Fitting a two-helix minibinder to a MerR family regulator

An arginine stood out at this site, a long, positively charged side chain on a helical surface rich in methionine, leucine and isoleucine. It belonged to the target, a bacterial MerR family transcriptional regulator, possibly just one domain of it. Every structure and outcome here was computed, and none was measured in a lab.

The target: MAKGQSDRLFCQFPKRPDTTPLYTIGVVSRMLNIHPQTLRMYERLGLVKPARTEGNTRLYSEADVERIRRIQFLTKELGVNLAGVEVIFDLLEKIEQMQRQMREEMERRTKEMEEEIRRLRRLLGKVVRG

The starting binder: MLTPEEKIKGFQEVYQMFNPFVEELAAEYLAKIAKAAKGDKDDDKSKRLKAEMVKSLDDLLDKRVEMLDEVEKA

Folding the sequences together gives this model.
Amino acid sequence: MAKGQSDRLFCQFPKRPDTTPLYTIGVVSRMLNIHPQTLRMYERLGLVKPARTEGNTRLYSEADVERIRRIQFLTKELGVNLAGVEVIFDLLEKIEQMQRQMREEMERRTKEMEEEIRRLRRLLGKVVRG
Amino acid sequence: MLTPEEKIKGFQEVYQMFNPFVEELAAEYLAKIAKAAKGDKDDDKSKRLKAEMVKSLDDLLDKRVEMLDEVEKA
Repeated sequence: MAKGQSDRLFCQFPKRPDTTPLYTIGVVSRMLNIHPQTLRMYERLGLVKPARTEGNTRLYSEADVERIRRIQFLTKELGVNLAGVEVIFDLLEKIEQMQRQMREEMERRTKEMEEEIRRLRRLLGKVVRG
Repeated sequence: MLTPEEKIKGFQEVYQMFNPFVEELAAEYLAKIAKAAKGDKDDDKSKRLKAEMVKSLDDLLDKRVEMLDEVEKA
């Protein structure tokens, strides 16, 4: 059963977009119809962290662009203030870290059992042949 | 007693069981936080909701570890 606002927040945040630095601040400003000063404010607040060229020019990735779209959705559609966006993004990162940890723990225990299977097969091979 | 192959399946089942719980809990709290953080409100409610969510997530992880340990010992 859908939870309305919560479903839109969670479902609209696709996982692991491309992090390749691609777009200057002017390009992103035009793409998303956002003033460059607003994009700089998002960076200052830690809501987005674009890469920098050796000349210190910001380069935004597709992941950065999607993150900015999420900020615009939360603020414009849902009326969430920027402090709330920061809390939400902090928790989304923690959720992703937790899901990764859950997958890695399952994989680690599986790998340990696969080694046990190989050990038992070597022992059984010695008994049958020997 | 479980074979090592049955234990592998058990680990995968525990993993698949807990992912929806994490997603459901996250959706619930994120919605509550979005509601609490509207406009120019600067209150402790969103911080308390964050702390509650983190604690609930930690409790889920502890329970998951307990279930993984039981599968491994079986």

The arginine was Arg109. From it, the site ran past Met102, Met98 and Leu91 to a loop holding Gly79 and Asn81. The binder laid two helices along this stretch. It had 74 residues, so higher numbers always mean the target, and lower-numbered target residues are identified as such. In each step, a script mutated the template, the best design so far, and the variant was compared with it.

The first variant, K7I, Q12V and L61Q, was predicted to bind far worse. Lys7 had rested on Met113, Gln12 had grazed Met106, and Leu61 had packed against Met98 and Met102. No reliable complex emerged. A polar amide may have suited those methionines poorly, though any of the mutations could have been responsible.

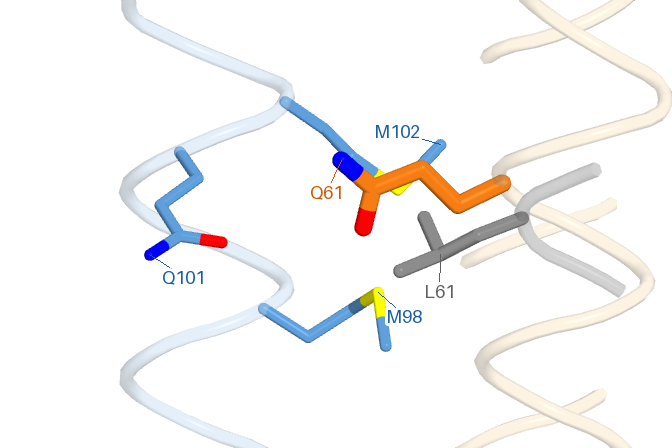
L61Q near the target's Met98, Gln101 and Met102, with the old side chain gray, the new one orange and target residues blue. In every panel, a dashed line is a polar contact in that particular model; the text goes by what most predictions agree on, which may be fewer bonds.

With V22F, E23D and R64M, predicted affinity stayed about level. On the first helix, Phe22 kept valine's contacts with Met98 and Met102 and added Ile95 and Gln99. Asp23 traded packing on the target's Phe10 for a hydrogen bond to Gln99. Met64 still touched Met102 but lacked arginine's hydrogen bond to its backbone. Gains and losses may have cancelled.

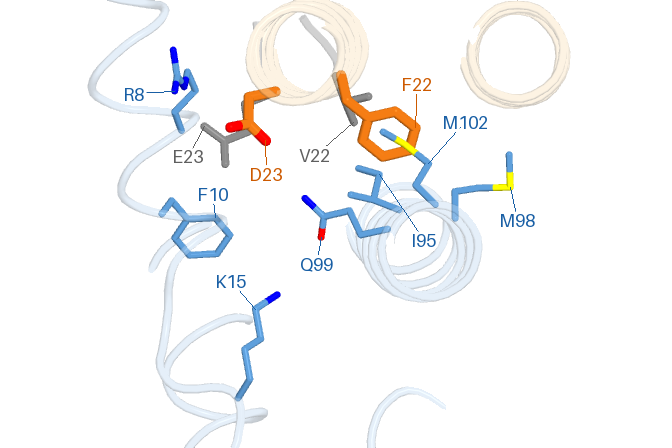
V22F and E23D with the target's Phe10, Ile95, Met98, Gln99 and Met102.

Introduced into the second helix, K50H, L57Y and D69Y were a large setback for predicted binding. His50 stayed on Val87 and Leu91 without lysine's salt bridge to Asp90, and Tyr69 gave up the salt bridge to Arg109. Tyr57 still met Met98, but the binder shifted and lost a backbone hydrogen bond to Gly79, perhaps to accommodate the bulkier ring.

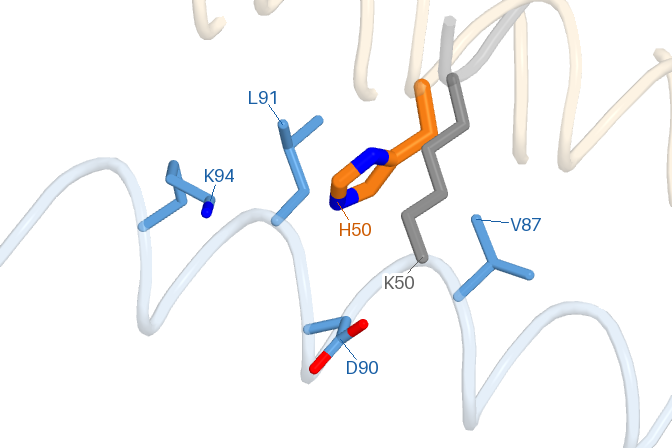
K50H beside the target's Val87, Asp90, Leu91 and Lys94.

According to the structural model, E5Y, N19I and L57W sharply decreased binding. The new side chains met the same partners as the old, Ile117, Met102 (faintly) and Met98 respectively, while Arg64 lost its hydrogen bond. Tryptophan may have been too large at 57, but the contacts explained little.

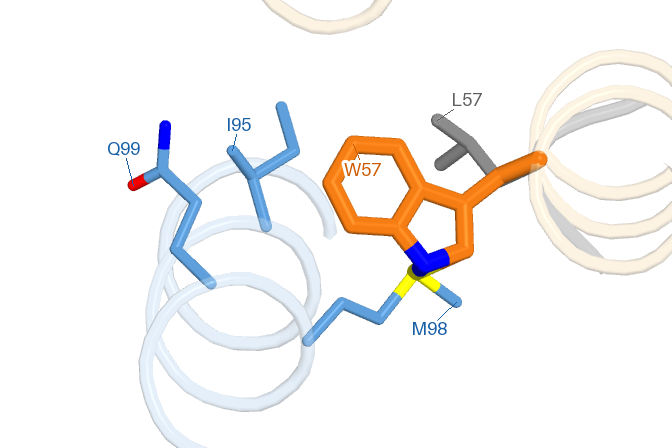
L57W beside the target's Ile95, Met98 and Gln99.

A37Q, L57V and L68D seemed to diminish predicted affinity greatly, leaving no trustworthy pose. Ala37 had hydrogen-bonded through its backbone to Asn81, Leu57 had packed on Met98, and Leu68 on Arg109. Shorter side chains at 57 and 68 plausibly gave up nonpolar contact, even though aspartate offered a charge complementary to the arginine.

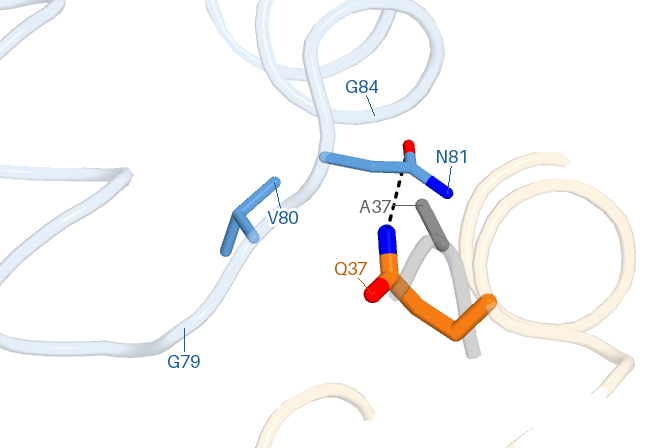
A37Q near the target's Gly79, Val80, Asn81 and Gly84.

The F11W, Q12F and K50N variant probably bound much worse, by the model's estimate, and could not be placed with confidence. Phe11 had lain against Arg109 and Met113, with Gln12 nearby. Larger rings may have crowded that area, while asparagine lacked both lysine's charge for Asp90 and its long carbon stem for Val87 and Leu91.

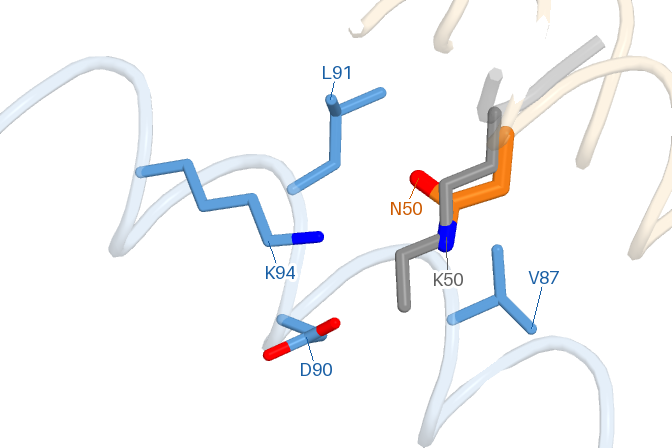
K50N with the target's Val87, Asp90, Leu91 and Lys94.

For I8H, A27Y and L57Y, computed affinity fell steeply. Ile8 had packed on Thr110 and Met113, and Ala27 had just brushed the target's Ser6. Without a dependable pose the cause stayed open, but another aromatic replacement for Leu57 had now accompanied a large loss.

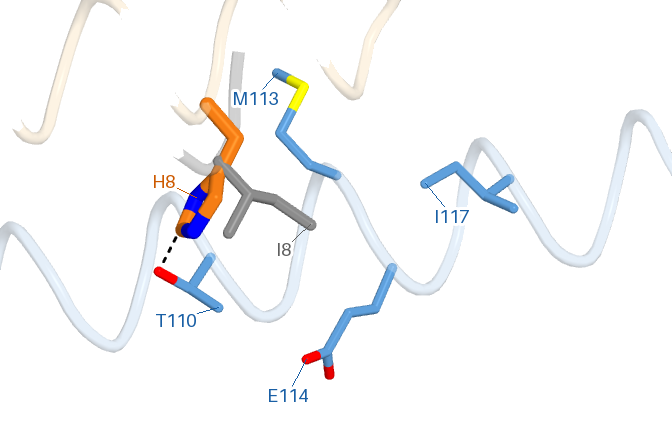
I8H among the target's Thr110, Met113, Glu114 and Ile117.

E23K, K38Y and R64D were a major setback for modelled binding, with no settled complex. Glu23 had touched the target's Phe10, the loop residue Lys38 had touched Gly79, and Arg64 had covered Met102. A short, charged aspartate was presumably a poor cover for methionine, and Lys23 may have been repelled by the target's nearby Arg8.

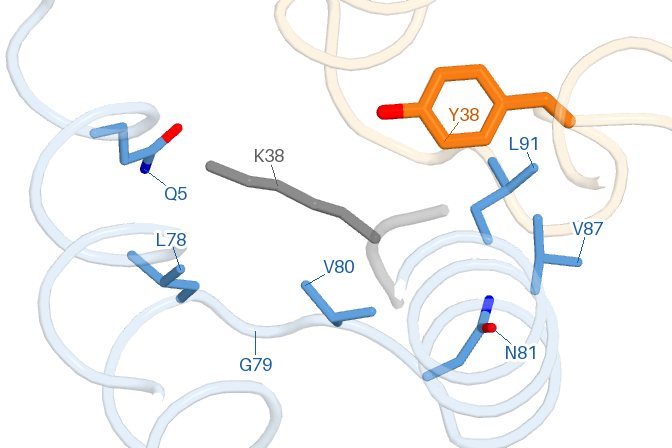
K38Y, laid onto the earlier design's pose, near the target's Leu78, Gly79, Val80 and Asn81.

The model indicated that D43V, R64M and L68F increased binding. All three sat on the second helix. Asp43 had lacked a steady partner, whereas Val43 packed on Ala83. Met64 stayed on Met102, and Phe68 extended leucine's contact with Arg109 to Glu105 and Met106. Broader nonpolar coverage was a likely reason, since even charged side chains offer carbon stems to pack against. This variant became the template, carrying all three mutations forward.

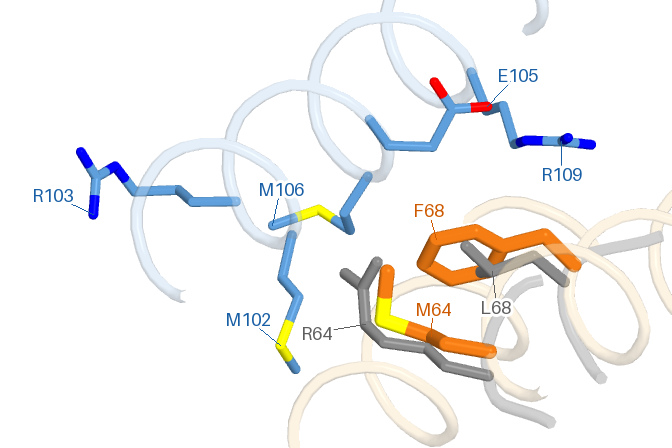
L68F and R64M against the target's Met102, Glu105, Met106 and Arg109.

E5Y, I8V and E72D appeared to leave predicted affinity intact. Tyr5 still touched Ile117, and the smaller Val8 kept Thr110 and Met113. Asp72 no longer formed glutamate's salt bridge to Arg109, suggesting that this bridge was dispensable. The tolerance of E5Y also turned suspicion toward its earlier companions, N19I and L57W.

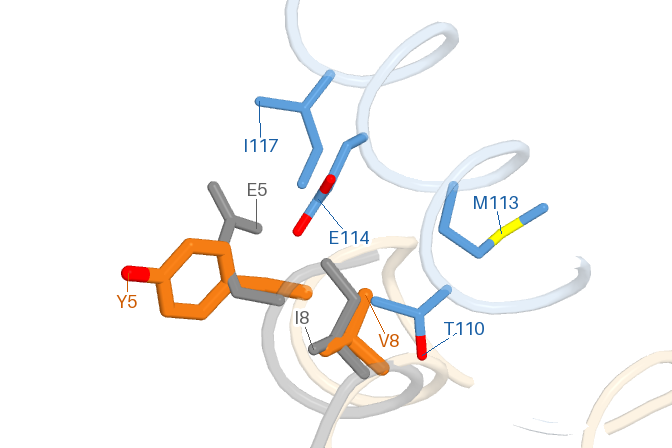
I8V and E5Y by the target's Thr110, Met113, Glu114 and Ile117.

The P4R, Y15R and A27D variant was expected to bind far worse, and its position was unresolved. Pro4 had packed on Met113, Glu116 and Ile117, and Tyr15 on Met102, Arg103 and Met106, while Ala27 made only slight contact. Replacing the broad tyrosine ring with a positive charge beside Arg103 was one plausible cause.

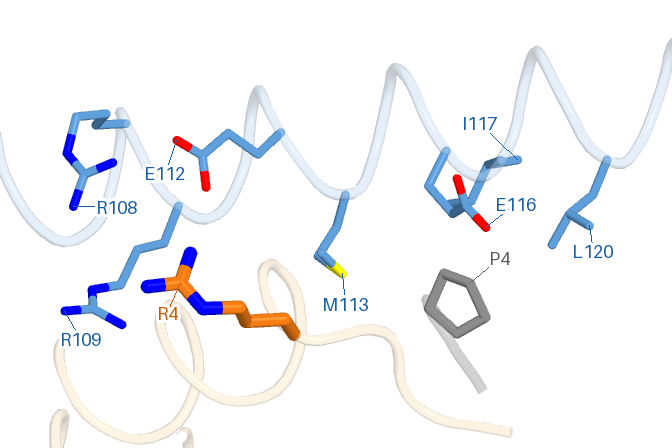
P4R, laid onto the earlier design's pose, near the target's Met113, Glu116, Ile117 and Leu120.

For F11Y, Q12K and K50L, predicted affinity rose. Tyr11 kept Arg109 but let go of Met113, and Lys12 only skimmed Met106 and Thr110. Leu50 retained the packing on Val87, Asp90 and Leu91, giving up the salt bridge but also removing a positive charge near Lys94. Leucine may have suited this largely nonpolar patch better than lysine, histidine or asparagine. Elsewhere, Phe18 gained Met102 and Val22 gained Ile95. All three mutations entered the template.

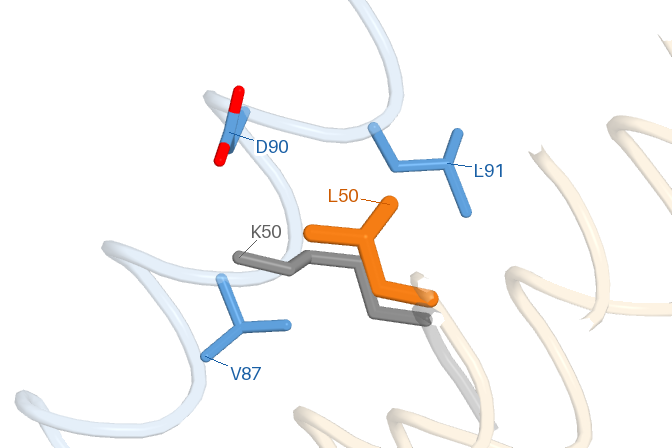
K50L against the target's Val87, Asp90 and Leu91.

Introduced mid-way along the first helix, N19H, A26P and A27L were a severe setback for computed binding. His19 hardly reached Met102, Leu27 found no steady partner, and Pro26 lost alanine's contact with Ile95. Proline lacks the backbone hydrogen a helix needs, so distortion might explain why Leu30 left the target's Phe10 and Ala37 lost its bond to the Asn81 backbone.

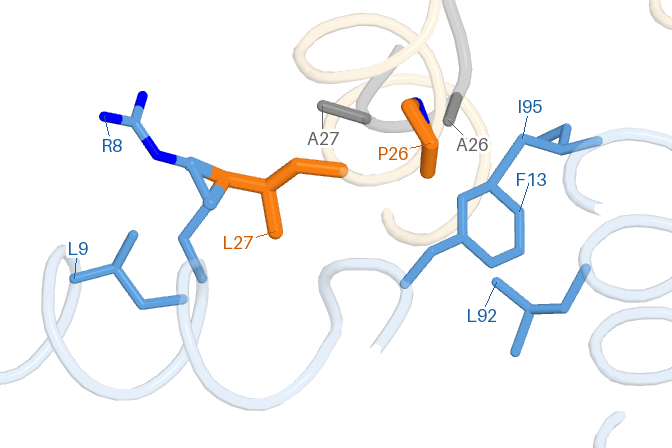
A27L and A26P near the target's Arg8, Leu9, Phe13, Leu92 and Ile95.

In the model, E23N, F68L and D69Y left binding essentially unaffected. Asn23 exchanged a salt bridge with the target's Arg8 for a hydrogen bond to Gln99. Leu68 kept Glu105 and Arg109 but lost Met106, and Tyr69 lost its predecessor's bridge to Arg109. New packing by Leu61 and Val65 may have compensated, so neither Phe68 nor Asp69 looked essential.

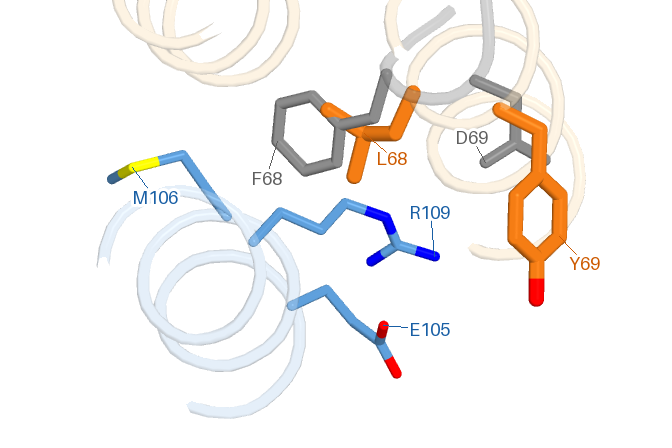
F68L and D69Y beside the target's Glu105, Met106 and Arg109.

F18Y, V22A and D58E seemed to preserve predicted affinity. Tyr18 loosened its contact with Met102, Ala22 drew back from Ile95 and Met102, and Glu58, like aspartate, only grazed Met98. Meanwhile Leu61 gained Met102 and Glu23 bonded to Gln99, possibly offsetting the lost packing.

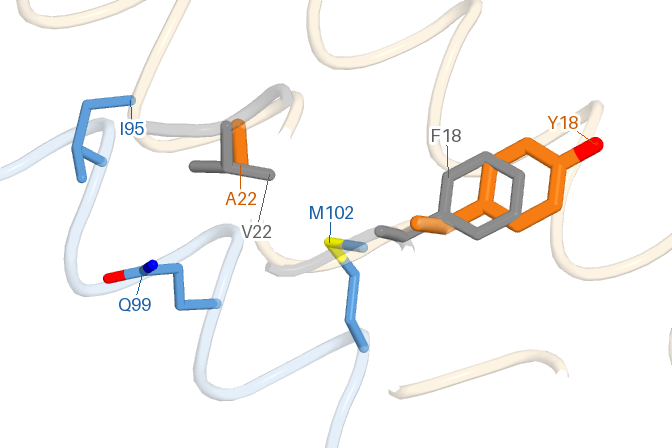
V22A and F18Y with the target's Ile95, Gln99 and Met102.

The N19L, V43N and V65L variant was predicted to bind about equally well. Leu19 made faint contact with Met102, and Leu65 reached Glu105 more fully than valine had. Asn43 packed on Ala83 just as Val43 did, suggesting that this position did not require a nonpolar side chain.

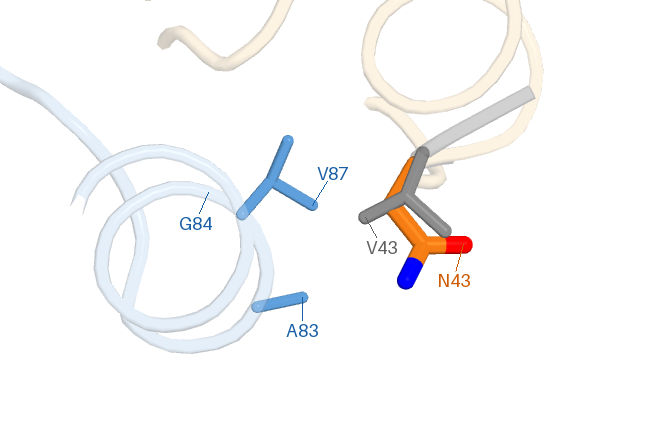
V43N next to the target's Ala83, Gly84 and Val87.

With N19D, A37T and M64L, modelled affinity dropped a long way. Asp19 had no steady partner, Leu64 remained on Met102, and Thr37 kept its backbone bonds to Asn81 while adding contact with Gly84. Lys41 lost its hydrogen bond to Asn81, so the branched threonine may have disturbed the loop, but these small changes did not account for so large a fall.

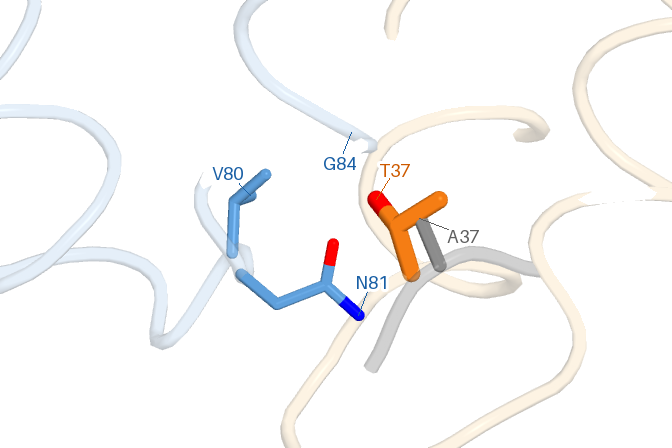
A37T beside the target's Val80, Asn81 and Gly84.

E5D, L50S and M53Q were a heavy setback for predicted binding, yielding no credible pose. Glu5 had touched Ile117. On the second helix, Leu50 and Met53 had together covered Val87, Leu91 and Ile95, and making both polar probably left that greasy surface without a suitable partner.

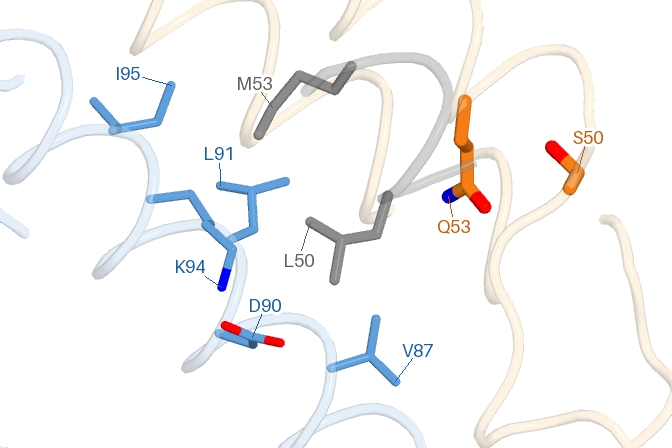
L50S and M53Q, laid onto the earlier design's pose, near the target's Val87, Asp90, Leu91, Lys94 and Ile95.

According to the model, K12Q, M53A and V65L left binding about the same. Gln12 remained marginal, Ala53 kept Leu91 but lost Ile95, and Leu65 again packed on Glu105. Methionine's length at 53 thus seemed optional. Tolerating the return to Gln12 also hinted that the earlier gain had come from K50L or F11Y.

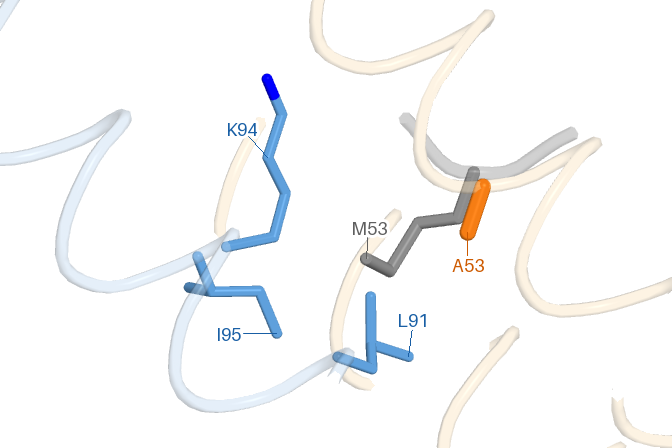
M53A near the target's Leu91, Lys94 and Ile95.

The best design combined F11Y, Q12K, D43V, K50L, R64M and L68F. It was predicted to bind far better than the start, with a confidently modelled interface.

Its sequence: MLTPEEKIKGYKEVYQMFNPFVEELAAEYLAKIAKAAKGDKDVDKSKRLLAEMVKSLDDLLDKMVEMFDEVEKA

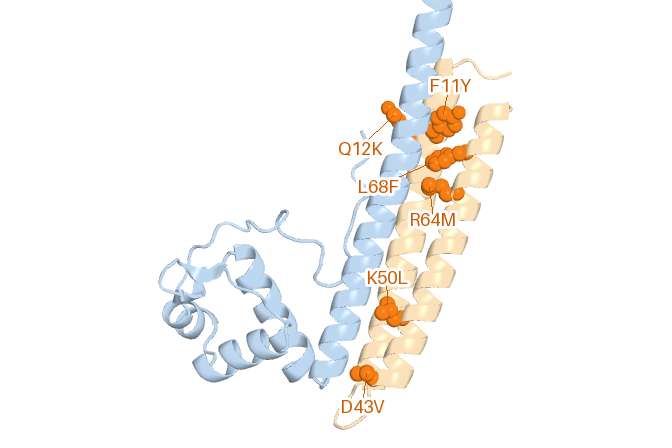
The whole final complex, with the target pale blue, the binder pale orange and side chains that differ from the start as orange spheres.

For this target, the predictions favored continuous nonpolar packing from Val87 to Met106. On the binder's second helix, that meant leucine at 50, 57 and 61, methionine or alanine at 53, methionine at 64, and phenylalanine or leucine at 68 against Arg109. On the first, Tyr15 covered Met102 and Met106, a small aliphatic residue at 8 met Thr110 and Met113, and Leu30 and Ile33 covered Ile88. Ala37, Gly39 and Lys41 held the target's loop through backbone hydrogen bonds. Individual salt bridges appeared negotiable, and positions 22, 23 and 43 allowed some variety.

The predictions disfavored polar replacements for Leu50 or Leu61, any tested replacement for Leu57, aspartate at 64 or 68, arginine at 15, proline at 26 and larger residues at 27 or 37. Since mutations always came in groups, each of those warnings remained an inference.